Target, a bacterial mRNA interferase: MTVGKPFRGVVVEVGFDPVVGHEQGKSRPCIVVQNDIGNRFSSTTIVVPLTDASHIKKPFPVYVLIRKGDGGLKKDSYALCDQVRVVDQQRFRGVYGTLAPANMSAVDQALRVSLGL

Starting nanobody: DVQLQESGGGLVQAGGSLRLSCAASGSIDDFLLLGWWRQAPGKEREFVARILFARIIKLADSVKGRFTISIDSAENTLALQMNRLKPEDTAVYYCFAKDDGDYWGQGTQVTVSS

The two are predicted to dock like this:
């Protein structure tokens, strides 16, 4: 196994650098969605951010609900599959766990919809 | 089940060095996160150092420049090299490993005397 590397389906805490100055960067949980060849050989990866489900009143169809506990998440969260981002792997601040296959399949479908595939 | 065992603690004079090791019952390379936390008497357990995905290192500000965290795959151990030790570094040091579960060692005492 490719142990010690980020892999597709792992949930990580990602830091977003502050604007210029000494502000503390904000972070949030994200799902790694880049393929594992990319994860192994690139300094970057591709993620989908997660947000607290209680903050979403009218979820878009491409928001995937991930229940508390799955992927190590501490609260019910939506995966915002229309907000795909590239991030440098050095921005990883922590790790939550691995999504269950069923939830990762739902994310895959939401990504296909979001990207017109 | 994962077993973690720390070693290398002891009594050292201020300015001295110690090297802590943490042996794992499974392959050390299999964890998503490995690290060291410490707890002084009457205080909360605090972060010292960790490695994510065997390569993304973070150190607490209080130990930067003095401590180094590393993985020795050949010995199957996580190490903490502690240099220029201060009395404030006195604590029980705990090894931590995470995959989908969290695992703590039993701790090793480090005492820094002036």
């Amino acid at each position: 196994m490719t142990v010690g590397k980020p892999f597709r389906g792992v949930v990580v805490e990602v830091g977003f650098d502050p604007v210029v100055g000494h502000e503390q960067g904000k972070s949030r949980p994200c799902i790694v969605v880049q393929n594992d060849i990319g994860n192994r050989f690139s300094s970057t990866t591709i993620v989908v951010p997660l947000t607290d489900a209680s903050h979403i009143k009218k979820p878009f169809p491409v928001y995937v609900l991930i229940r508390k506990g799955d992927g190590g998440l501490k609260k019910d969260s939506y995966a915002l599959c229309d907000q795909v981002r590239v991030v440098d792997q050095q921005r990883f601040r922590g790790v939550y766990g691995t999504l269950a296959p069923a939830n990762m399949s739902a994310v895959d479908q939401a990504l296909r919809v979001s990207l017109g595939l | 089940d994962v077993q973690l065992q720390e070693s290398g603690g002891g009594l050292v004079q201020a300015g001295g060095s110690l090297r802590l090791s943490c042996a794992a019952s499974g392959s050390i390379d299999d964890f998503l996160l490995l690290g060291w936390w410490r707890q002084a008497p009457g205080k909360e357990r605090e972060f010292v150092a960790r490695i994510l995905f065997a390569r993304i290192i973070k150190l607490a500000d209080s130990v930067k420049g003095r401590f180094t965290i590393s993985i020795d795959s050949a010995e199957n151990t996580l190490a903490l090299q502690m240099n220029r030790l201060k009395p404030e570094d006195t604590a029980v040091y705990y090894c931590f490993a995470k995959d989908d579960g969290d695992y703590w060692g039993q701790g090793t005492q480090v005492t820094v005397s002036s």

The site spans target strand residues V10, V12 and R93 to T98, loop residues K5 to F7, S42 and F92, and helical residues N39 to F41, Q89 and Q90. Nanobody numbering is sequential. Every structure, gain, loss and tie below is a computational estimate.

## Round 1

Problem: What does F53R do in the nanobody's CDR2?

Solution: Predicted binding is far weaker. F53 rests against target K5, P6, V10, V12 and F92, whereas the mutant cannot be placed reliably. This largely nonpolar patch probably cannot accommodate a charge.

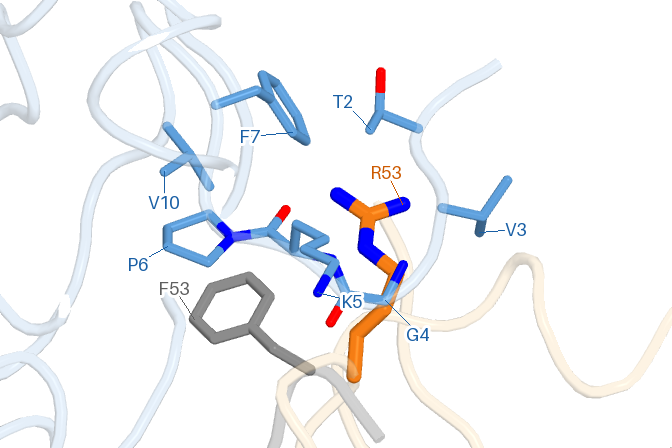
F53R overlaid on the parent pose near K5, P6, F7 and V10, with the old side chain gray, the new orange and target residues blue. These views use one predicted model apiece and draw its polar contacts as dashes; the text counts only contacts that most of the models share.

## Round 2

Problem: How does D29V/F31Y/R55F, spanning CDR1 and CDR2, fare?

Solution: It is a much poorer predicted binder, with no dependable pose. Binder D29 and F31 contribute little contact, but R55 hydrogen-bonds to target Q89. Phenylalanine's side chain cannot, a possible but untested cause.

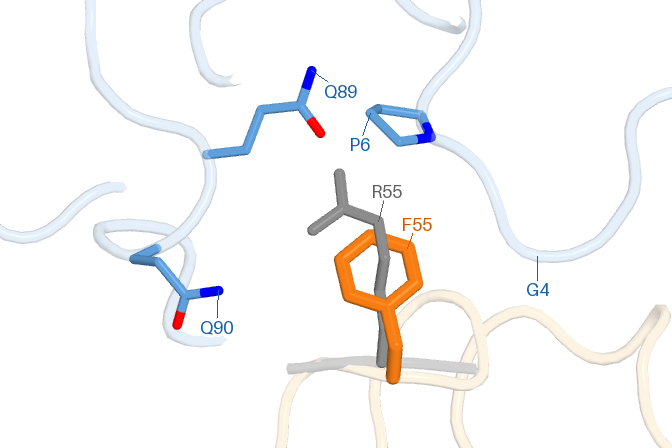
R55F overlaid on the parent pose near P6, Q89 and Q90.

## Round 3

Problem: What follows from D30F in CDR1?

Solution: The mutant is far inferior by the score, and its placement is uncertain. D30 has no lasting target contact, so the contacts leave this unexplained.

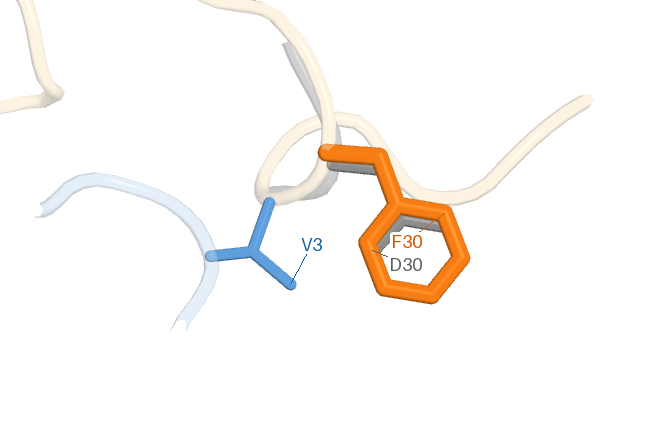
D30F overlaid on the parent pose near V3.

## Round 4

Problem: And L33E, also in CDR1?

Solution: This is expected to be a stronger binder, and becomes the parent sequence. L33 lies against target V95, while glutamate only grazes G94 and V95. Elsewhere, binder F53 reaches V95 and K58 hydrogen-bonds to the Q90 backbone, though D100 loses its bond to T98. The benefit may be indirect.

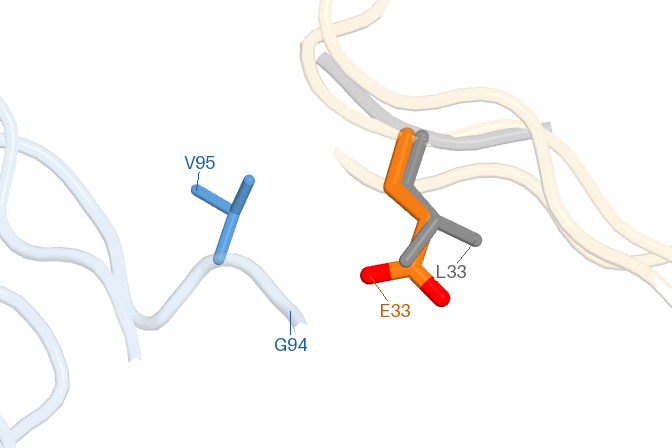
L33E beside G94 and V95.

## Round 5

Problem: What about L32F/K58N/K98R, one mutation per CDR?

Solution: Predicted binding is weaker. Binder F32 retains leucine's contacts with target F7 and V95. Position 58 shifts its backbone hydrogen bond from Q90 to F92. R98 bonds to the V95 backbone, giving up lysine's bond to Y96 and its packing on both. This round cannot apportion blame.

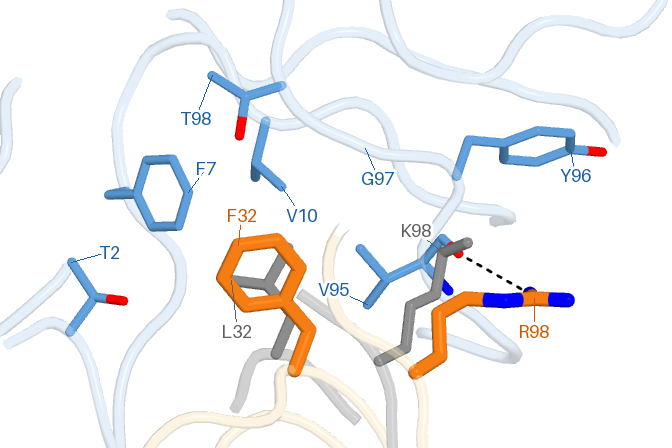
L32F and K98R near F7, V95 and Y96.

## Round 6

Problem: Does swapping isomers, I56L in CDR2, matter?

Solution: Yes, the mutant is a poorer predicted binder. Leucine keeps target Q89 and F92 but loses Q90, and binder L52 loses R93, despite new packing by R50 and F53. Isoleucine's branching seems to fit better.

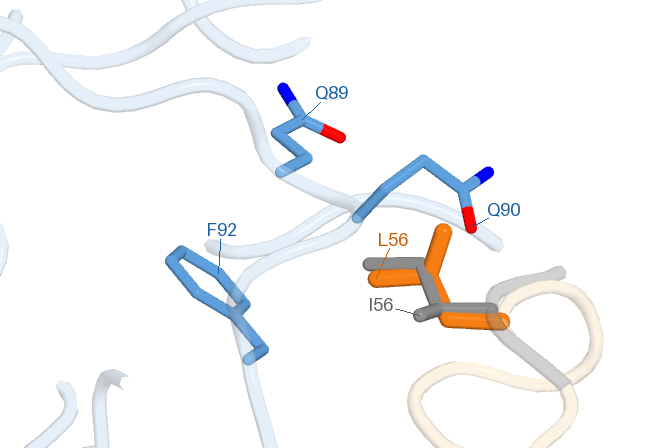
I56L beside Q89, Q90 and F92.

## Round 7

Problem: What happens with K58A in CDR2?

Solution: It is inferior by the score. Alanine removes a positive charge near target R93, but also the hydrogen bond to Q90. Binder F53 gains contacts with G4 and F7, apparently without compensating.

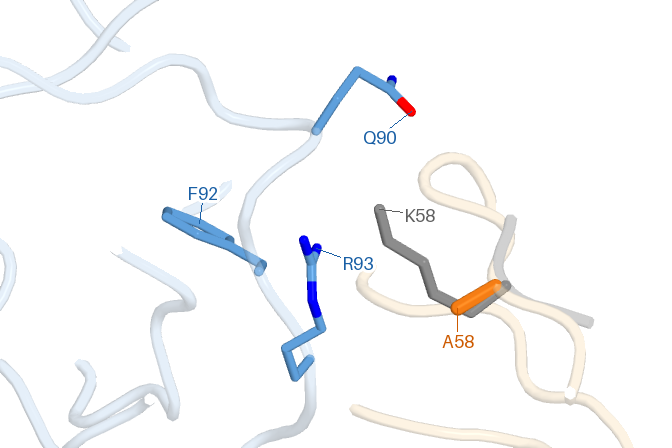
K58A near Q90, F92 and R93.

## Round 8

Problem: How does K58N alone compare?

Solution: Predicted binding is stronger, and it carries forward. Like alanine, asparagine avoids repelling target R93, but it also packs there and hydrogen-bonds to the F92 backbone. Binder E33 gains a bond to the V95 backbone, and R50 leans on R93. Shedding charge while keeping a hydrogen bond seems to help. Round 5's loss now points to L32F, K98R or their combination.

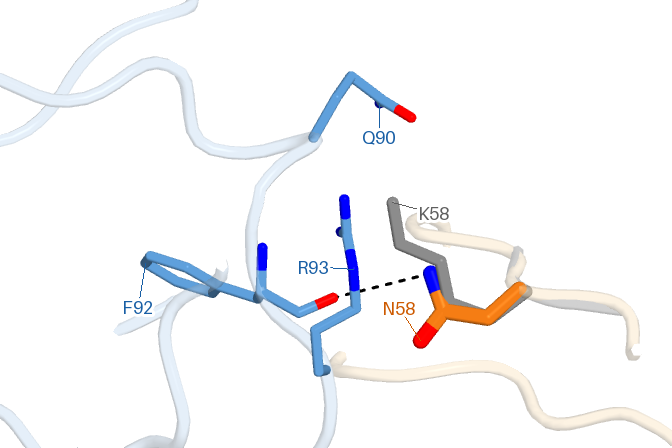
K58N near Q90, F92 and R93.

## Round 9

Problem: What does D29Y/L32I/E33A do to CDR1?

Solution: We expect a weaker binder. Position 29 stays peripheral, I32 keeps target V95 but loses F7, and A33 forfeits the V95 backbone bond. Binder N58 also slips off R93. Any of these losses could matter.

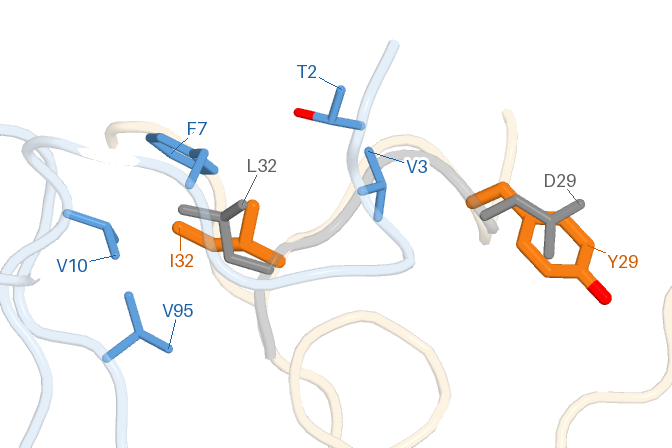
L32I and D29Y near V3, F7 and V95.

## Round 10

Problem: Where does F53V/R55V/K98R rank?

Solution: It is far inferior by the score, with no trustworthy pose. Valine may underfill the broad patch under binder F53, and at 55 it cannot replace the bond to target Q89. K98R further confounds the comparison.

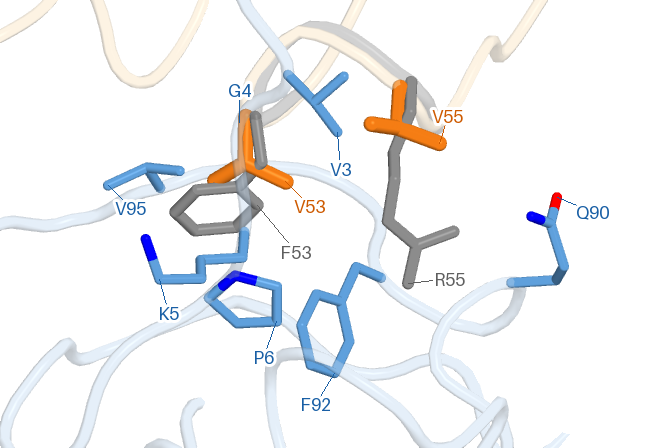
F53V and R55V overlaid on the parent pose near P6, Q90, F92 and V95.

## Round 11

Problem: And L52F/K98R/D100G, across CDR2 and CDR3?

Solution: Predicted binding is much weaker, and the docking is unresolved. Binder L52 lies along target F92, R93 and G94, where a ring may be too bulky. K98's contacts with V95 and Y96 are also at stake, while D100 has no steady partner.

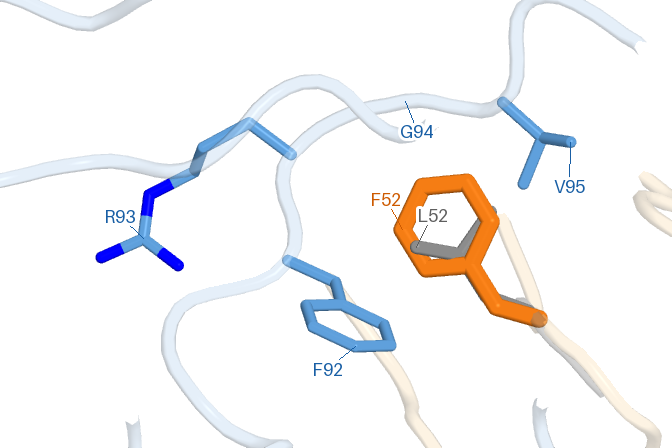
L52F beside F92, R93, G94 and V95.

## Round 12

Problem: What comes of R50K/F53L/R55K, all in CDR2?

Solution: This is a better predicted binder and the new parent sequence. Binder K50 keeps the bond to target R93's backbone, though it and N58 stop packing there. L53 covers a smaller patch: F7, V10, F92 and V95. K55 retains the Q89 bond, touches F7 and adds bonds to the backbones of N39, R40 and S42. Lysine's ammonium group suits clustered carbonyls, a plausible source of the gain, but no mutation is isolated here.

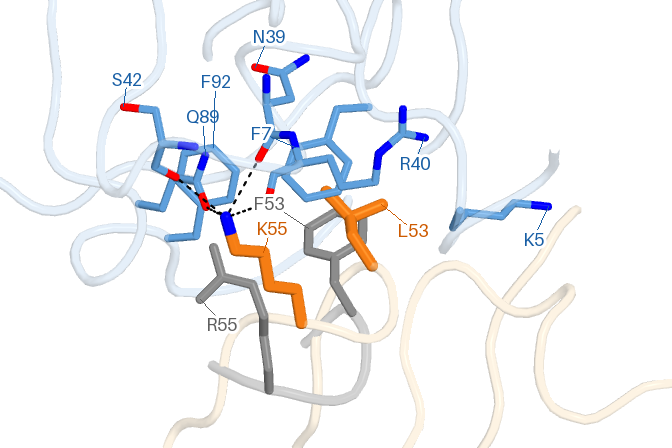
F53L and R55K near F7, N39, R40, S42, Q89 and F92.

## Round 13

Problem: How does L32E/K55H/K98V fare?

Solution: It is expected to be a far weaker binder, and no clear pose emerges. Glutamate brings charge where binder L32 meets target K5, V95 and G97. Histidine probably cannot reproduce K55's bonding network, and valine has less reach than K98 toward V95 and Y96.

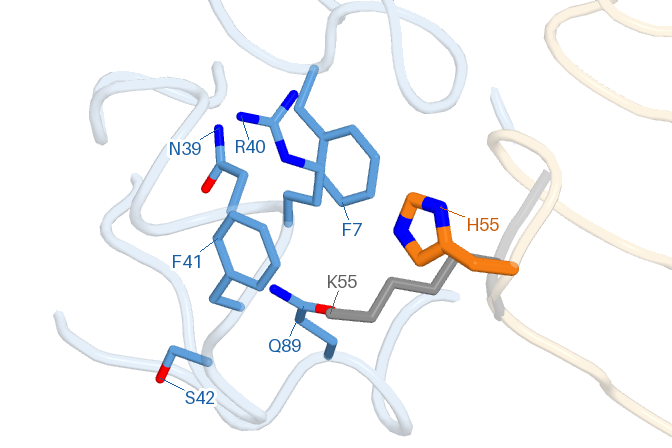
K55H overlaid on the parent pose near N39, R40, S42 and Q89.

## Round 14

Problem: What is the effect of I56E?

Solution: Predicted binding becomes far weaker, with no reliable placement. Binder I56 nestles among target F7, Q89, Q90 and F92. Burying a carboxylate beside two aromatic rings is probably costly.

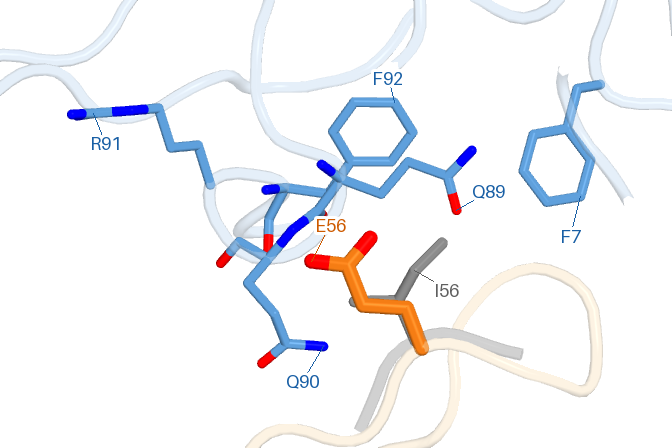
I56E overlaid on the parent pose near F7, Q89, Q90 and F92.

## Round 15

Problem: What about D30E/L32I/L52Y?

Solution: The result is a much poorer predicted binder of uncertain pose. Binder D30 bonds to target K5 through its backbone, which glutamate could preserve. Tyrosine may crowd the F92 to V95 stretch that L52 covers, although L32I could contribute.

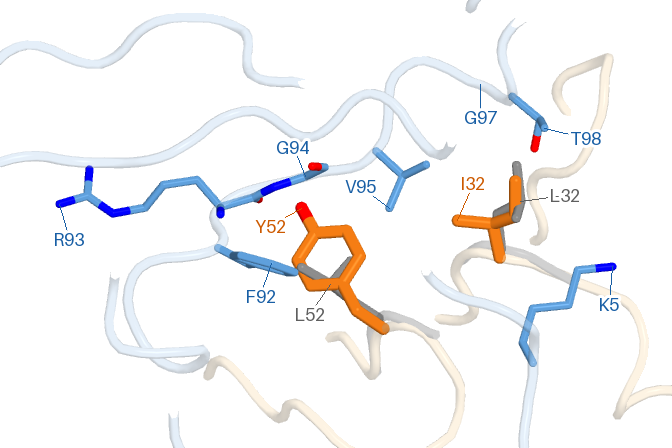
L52Y and L32I overlaid on the parent pose near K5, F92, G94 and V95.

## Round 16

Problem: What if L53F restores the original ring?

Solution: Predicted binding is essentially unchanged, and the parent sequence stays. Phenylalanine keeps target V10, F92 and V95, trading F7 for K5, P6 and V12. Either hydrophobe seems to serve, so round 12's gain likely comes from one or both lysines.

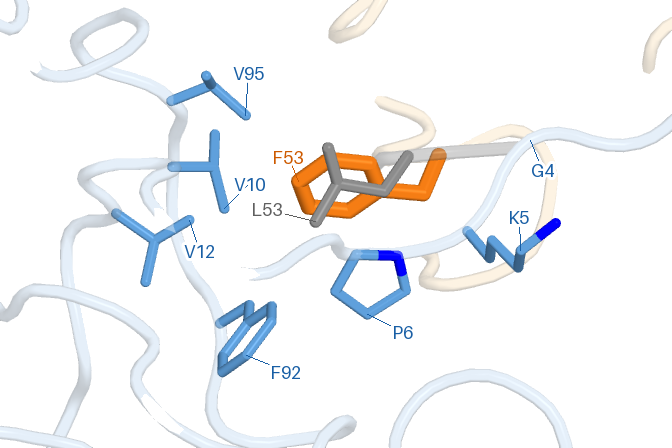
L53F near K5, P6, V10, V12, F92 and V95.

## Round 17

Problem: How does L32W/E33N/L52W compare?

Solution: By the score it is far inferior, and cannot be docked convincingly. Both binder leucines touch target V95, where two tryptophans may not fit. E33's bond to that residue's backbone is also at risk.

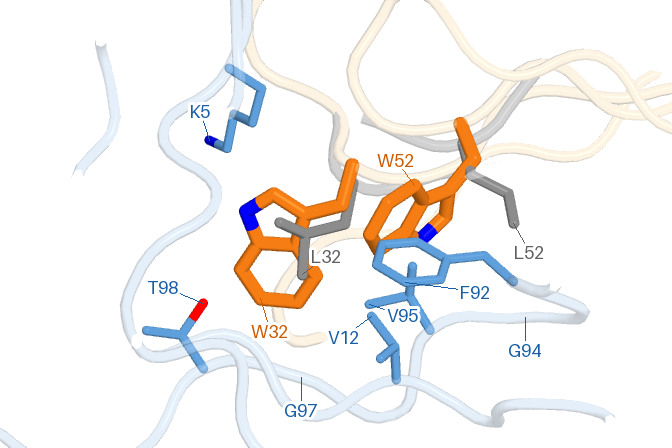
L52W and L32W overlaid on the parent pose near F92, G94, V95 and G97.

## Round 18

Problem: What does E33M/K50R/L53Q do?

Solution: Predicted binding is much weaker, with the pose left in doubt. Methionine lacks E33's polar end, and glutamine puts an amide against target F7, V10, F92 and V95. Arginine at 50 served in earlier parent sequences, making it the least likely culprit.

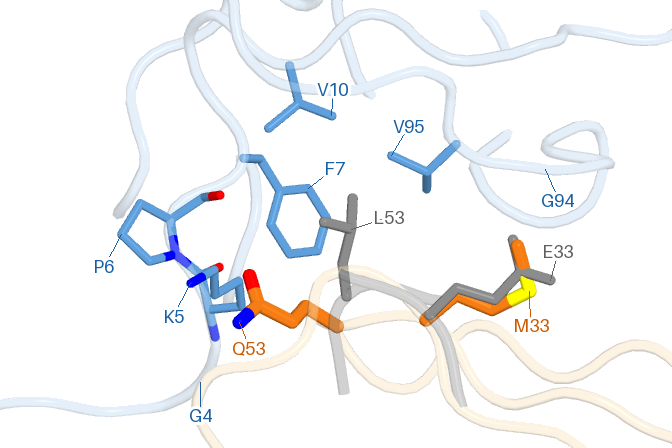
L53Q and E33M overlaid on the parent pose near F7, V10 and V95.

## What the target wants

The best design, from round 12, carries L33E/R50K/F53L/R55K/K58N. It is expected to be a far stronger binder than the start, and its interface is modelled with confidence.

Final nanobody: DVQLQESGGGLVQAGGSLRLSCAASGSIDDFLELGWWRQAPGKEREFVAKILLAKIINLADSVKGRFTISIDSAENTLALQMNRLKPEDTAVYYCFAKDDGDYWGQGTQVTVSS

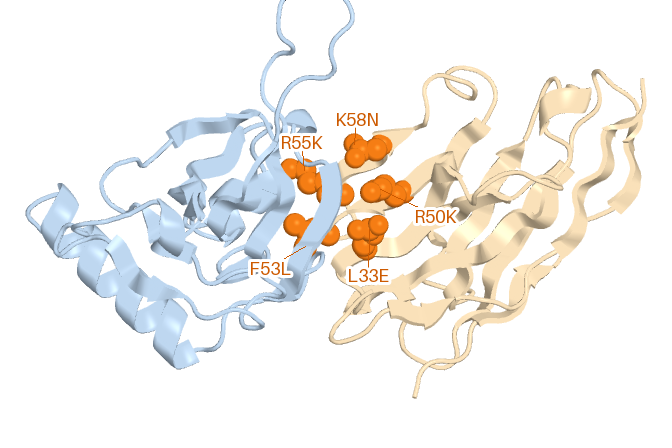
The final complex, with the target pale blue, the binder pale orange and mutated side chains as orange spheres.

The predictions favor a hydrophobic core over target F7, V10, F92 and V95: leucine or phenylalanine at binder 53, isoleucine at 56, and leucines at 32 and 52.

Around it, they favor hydrogen bonds to the target backbone, from binder E33 to V95, K50 to R93, and K55 to N39, R40 and S42. Asparagine is preferred at 58, although it is not among the final model's main contacts. K98 is best kept against V95 and Y96, and D30 fares better than phenylalanine.

They disfavor arginine at 53, glutamate or leucine at 56, and alanine at 58. Aromatic rings at 32 or 52 and replacements for K98 also look unwise, but were tested only alongside other mutations.